# A nanobody against a helix-turn-helix protein

Let us begin with the surface the binder covers: parts of helices and their adjoining loops, where charged and polar side chains lie beside hydrophobic ones. It belongs to a helix-turn-helix domain protein from Bacillota, and our sequence may be just one domain of it.

The target: MDYKAIGERIKQERNKMGLTQFQLAEKVDISPQYEGKIERGEKRFSFETFLNLSIALNTTLDYLAFGHRDSAKSPERLEMELLANKLSEGQISLLNDIIRAMLVHKNRD

The starting nanobody: QVQLVESGGGLVQAGDSLRLSCAASGRTDGTYLKGWFRQAPGKERERVASIILALDRIDYADSVKGRFTISRDNAKRTLYLQMNTLKPEDTAVYYCAAIRLISPDYWGQGTQVTVSS

Predicted starting complex, target first:
């Protein structure tokens, strides 16, 4: 996990909702100082705090953790997700190997 | 360890009001829901009023809607239940709780409310 990127997405979502760090901290029952440290990527947080943050910010754990929006805008992305649900663990492992190989062979031209 | 302590219970007459308080010894860290629950003799514990903190959502049992009001003072770490127009069927032990989605909940020891007709 990239805690600095996660903290920045938490900050951005908080700002979209018009919440101060104090107000968000109250919603998830943590101190304002701890919320500030989370947003700056200076503190690891429990999964429970992370879950409550996603609920309070009306967003997904997947978005906060990785920046992926679950979106109905792309039929191809939705189809990919539905097809992936049909794969066995072995087939997922193979797919990950293919993705890792693609990332190593990026086209610079 | 955080402890919850209820106060404000007692014996009152039908139509009277009471205000229950629940003081926490420290922050409950990661609380999802704060609420009041009650248990009458021979009955199961039931939710009376609750606040889902992340959503600012207040819910009441149908039997208390319009009569009871839940509120909180975060600076004092205190949860309140204002109980108006009390009825004999409100007689119960009232508990406050801090419910967490994954970690164990915190519960108070309870305060008795008795409403005589």

Every structure and binding outcome here is computed, and none is measured. Residues are numbered sequentially along each chain, without an antibody numbering scheme.

On the target, keep in mind E26 through S31, and a second stretch from S46 to A56. Each step makes a change in the template, our best design so far, and is judged against it. The starting nanobody has no dependable pose, so we begin without contacts to reason from.

## The CDR1 and CDR3 loops

We first change the binder's D29, in CDR1. With D29V, predicted binding deteriorates versus the template. A branched hydrocarbon replaces a negative charge, but neither design settles on the target, so contacts cannot tell us why.

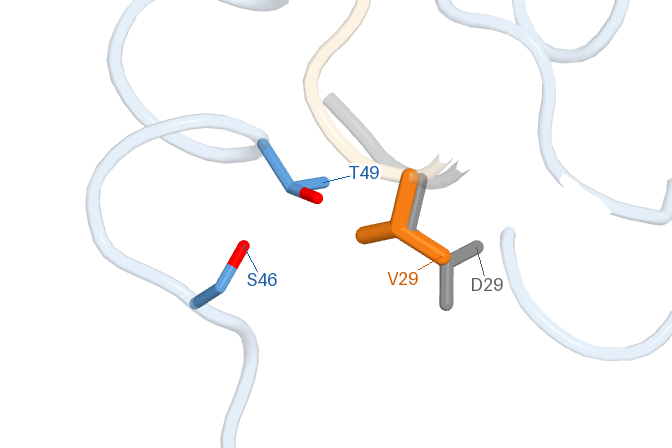
D29V near target S46 and T49, with the old side chain gray, the new one orange and target residues blue, as in all the close-ups. These views use one predicted model apiece and draw its polar contacts as dashes; the text counts only contacts that most of the models share.

Next is I102L, in CDR3, and this variant's engagement with the target likely remains steady. Leucine moves a branch while keeping the size and hydrophobicity, which may be why little happens. The pose stays uncertain, and we keep isoleucine.

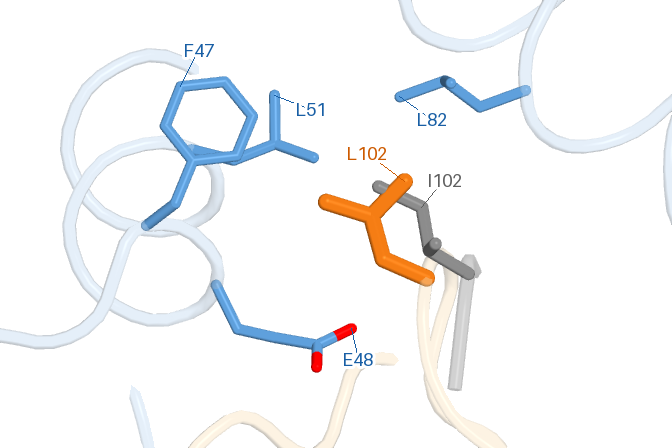
I102L with target F47, E48, L51 and L82.

Back in CDR1, predicted affinity after R27Y is reduced. We trade a flexible, positive side chain for an aromatic ring, with no reliable placement for either.

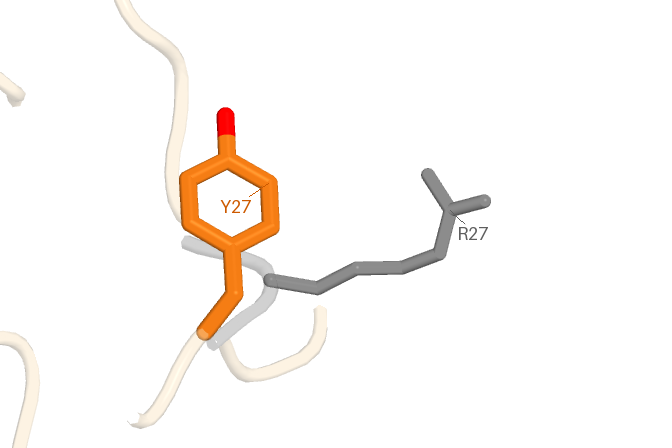
R27Y, with no target residue close enough to draw.

For D29A, the affinity prediction points down. The pose is still unresolved, but alanine and valine now agree: a small nonpolar group seems a poor substitute for this aspartate.

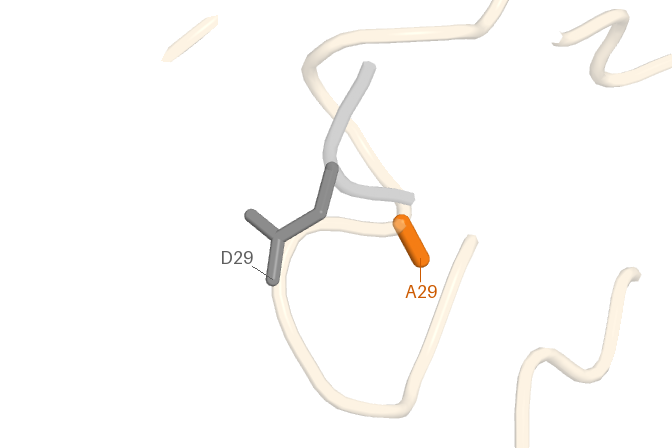
D29A, with no target residue in drawing range.

With T31R, also in CDR1, modelled binding falls below the template's. A short hydroxyl-bearing side chain becomes long and positive, and we have no trustworthy contacts to say whether size or charge matters.

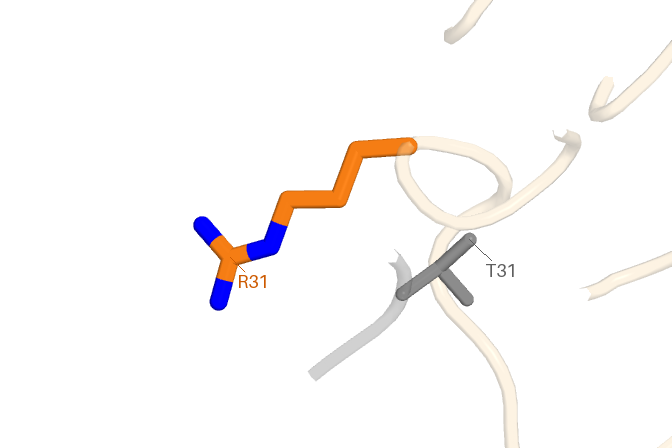
T31R, shown without target residues because none is near enough.

The D29Y variant's engagement likely stays about level. This time we do see a contact, with the tyrosine resting against target I30. The charge is apparently dispensable, and perhaps the ring's packing makes up for its loss. With no gain, the template keeps aspartate.

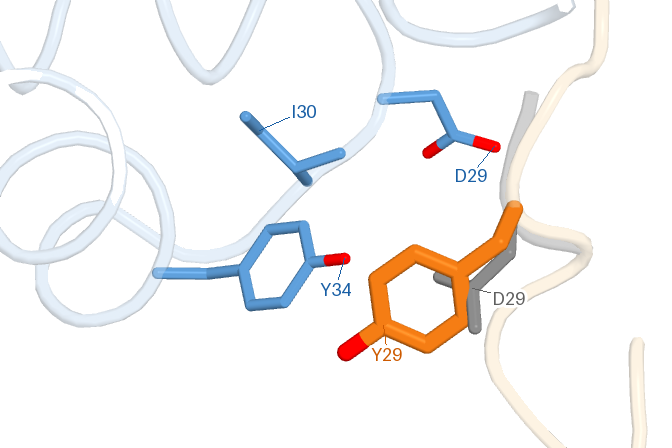
D29Y with target D29, I30 and Y34.

## The CDR2 loop

Predicted affinity after A54N is lower. The binder's methyl group gives way to a larger, polar amide, and no convincing pose emerges to explain the loss.

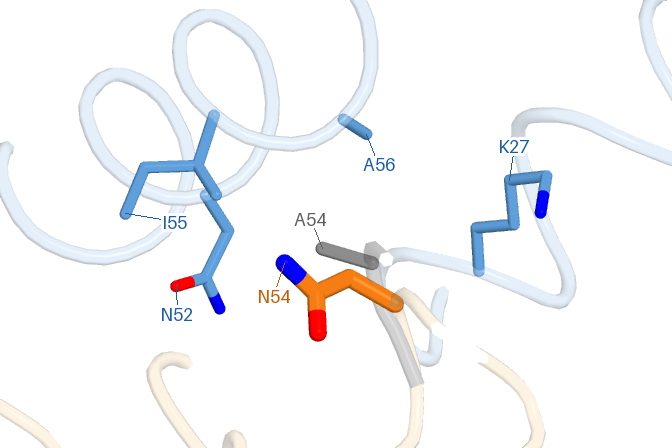
A54N with target K27, N52, I55 and A56.

Next door, L53V registers a drop in computed affinity. Valine is still hydrophobic but shorter, so reach may matter, although neither design is placed well enough to show it.

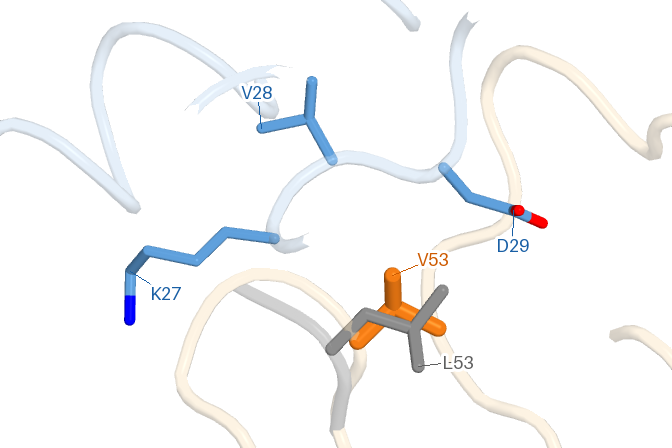
L53V with target K27, V28 and D29.

With L53E, binding is again predicted to deteriorate. Glutamate offers length but ends in a negative charge, and the binder remains without a settled position.

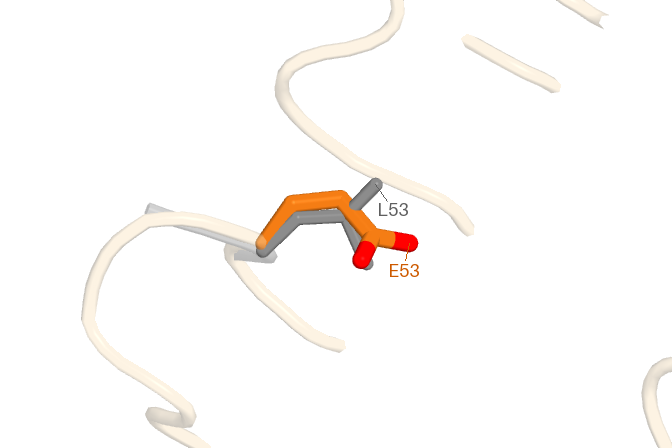
L53E, with no target residue close enough to show.

The L53D variant's engagement likely fades as well. Aspartate is close to leucine in shape, which suggests that hydrophobic character counts alongside reach. We infer that without any reliable contacts, and leucine stays.

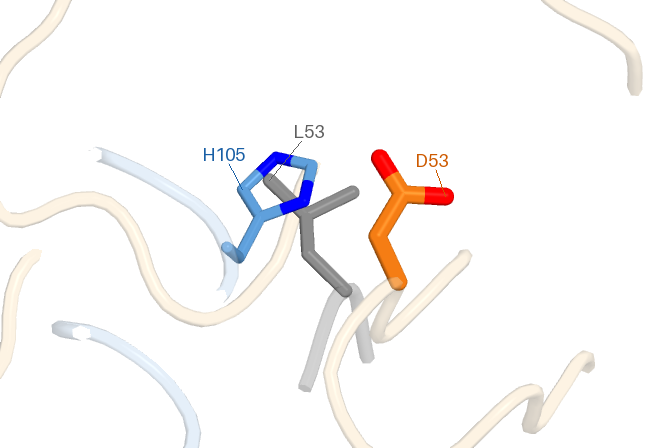
L53D with target H105.

## Along CDR1

After Y32V, expected affinity is reduced. The binder gives up a broad aromatic ring for a compact side chain. The ring may be useful, but both poses are too uncertain to say where.

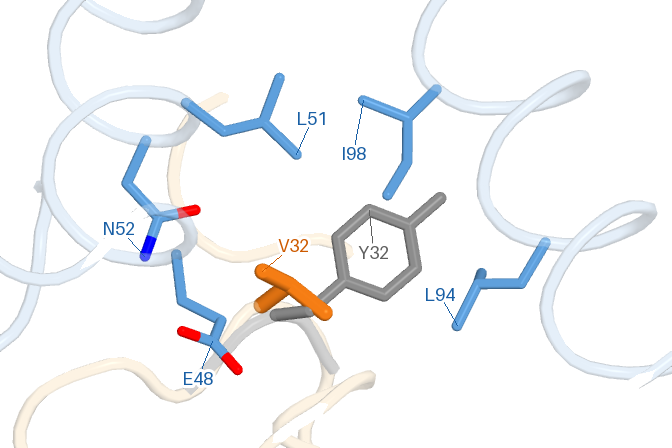
Y32V with target E48, L51, N52, L94 and I98.

For R27V, the affinity prediction is down. As with tyrosine here, arginine's charge and flexibility are lost, and there is no dependable pose to reveal what they contribute.

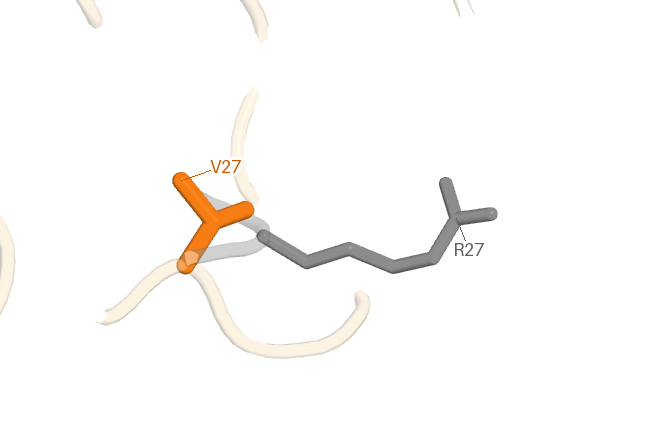
R27V, with no target residue near enough to appear.

With G30N, predicted binding improves over the template. The glycine design had no settled pose, and now we have one. Binder N30 makes a backbone-to-backbone hydrogen bond with target D29, packs against E48, and hydrogen bonds to T49, with a further bond to N52 involving backbone.

An amide can both donate and accept hydrogen bonds, which plausibly suits this polar patch. Replacing glycine may also steady the loop. We carry G30N forward as the new template.

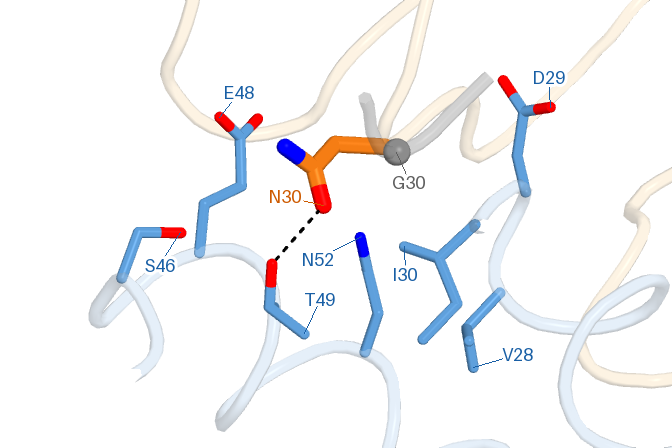
G30N with target V28, D29, I30, S46, E48, T49 and N52.

Now Y32F, and this variant's engagement likely intensifies by a large margin. The binder's tyrosine only grazed target N52 and I55, whereas phenylalanine packs against I55.

All we have removed is a hydroxyl, which may let the ring settle onto a hydrophobic side chain without burying a polar group. Taken with the earlier valine result, this suggests the position wants a broad nonpolar ring. The template now carries G30N/Y32F.

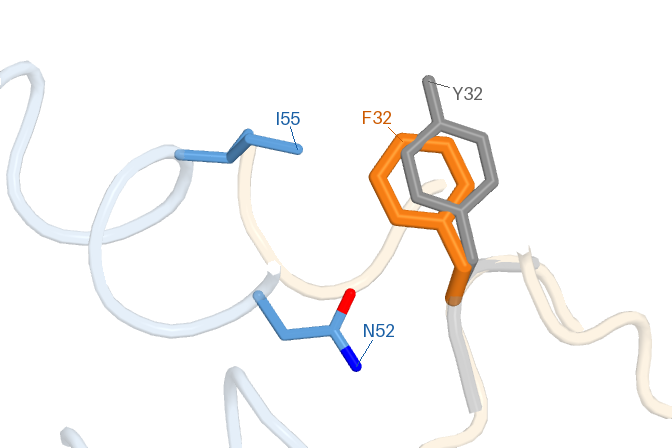
Y32F with target N52 and I55.

## Around the target's K27 and D29

Predicted affinity after T28A is greatly reduced. In the template, the binder's T28 hydrogen bonds to target D29, and with alanine the model can no longer place the binder reliably. A hydroxyl is a natural partner for a carboxylate, so this bond probably helps anchor CDR1.

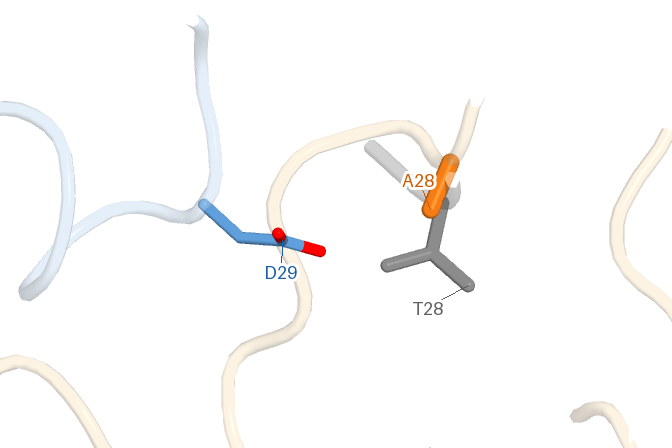
T28A laid onto the template's pose, with target D29.

L53G sends computed affinity sharply down. The binder's leucine lies against target K27, and with glycine the pose as a whole becomes uncertain.

Remember that lysine has a long hydrocarbon stem beneath its charge. Leucine plausibly covers that stem, which would also fit the earlier losses with shorter valine and the two acids. Glycine may loosen the loop besides.

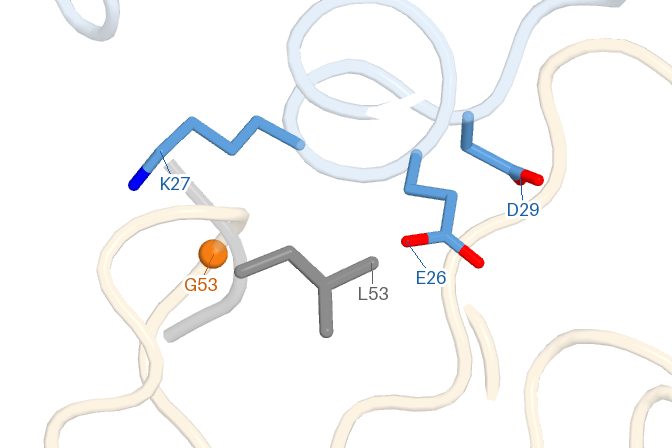
L53G laid onto the template's pose, with target E26, K27 and D29.

With N30G, modelled binding deteriorates versus the template. Glycine still makes backbone hydrogen bonds with target D29 and N52, but the packing on E48 and the bond to T49 disappear. So the pose survives with F32 present, while the asparagine side chain appears to add something of its own. We keep N30.

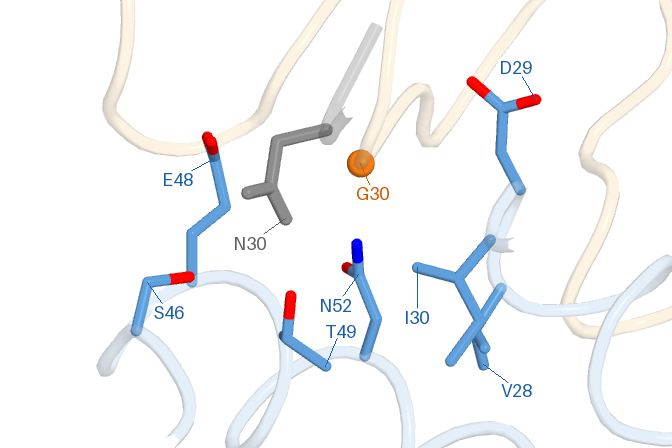
N30G with target V28, D29, I30, S46, E48, T49 and N52.

## The whole interface

Our best design is G30N/Y32F. It is predicted to bind far better than the start, with moderate confidence in the modelled interface.

Its sequence: QVQLVESGGGLVQAGDSLRLSCAASGRTDNTFLKGWFRQAPGKERERVASIILALDRIDYADSVKGRFTISRDNAKRTLYLQMNTLKPEDTAVYYCAAIRLISPDYWGQGTQVTVSS

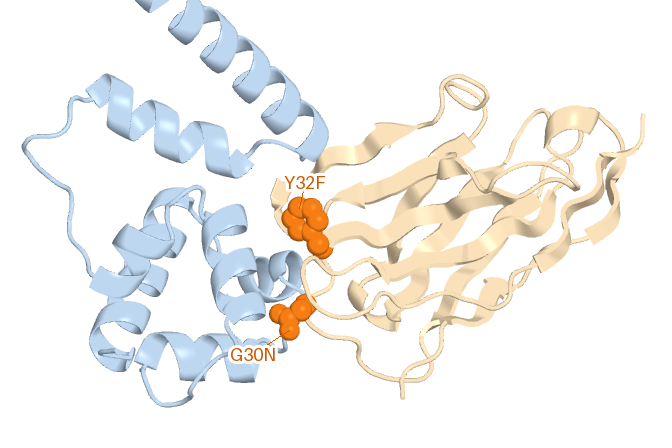
The final complex, with the target pale blue, the binder pale orange and the side chains that differ from the start as orange spheres.

So what does this target want? The predictions favor a CDR1 that surrounds target D29 with hydrogen bonds, from binder T28, T31 and the backbone of residues 29 and 30. They favor a hydroxyl at binder position 28, an amide at 30 to reach target T49 and E48, and a nonpolar aromatic ring at 32 to cover target I55. Binder R27, which lies against target S31, is best retained.

In CDR2, they favor leucine at 53 against target K27, and alanine at 54, which bonds to K27 through the backbone and packs on target A56. Binder L55 also meets target I55, D56 forms a salt bridge with K27, and framework N74 hydrogen bonds to target E26. In CDR3, L101 and I102 cover target L51 and F47 respectively, and join S103 in hydrogen bonding to E48. Of these further contacts, only position 102 is varied, and leucine does about as well there before a pose is established.

As for what to avoid in the binder, the predictions weigh most heavily against alanine at 28 and glycine at 53, and clearly prefer phenylalanine to tyrosine at 32. They also disfavor glycine at 30. On the less certain starting design, they go against tyrosine or valine at 27, small nonpolar residues at 29, arginine at 31, valine at 32, valine or an acid at 53, and asparagine at 54.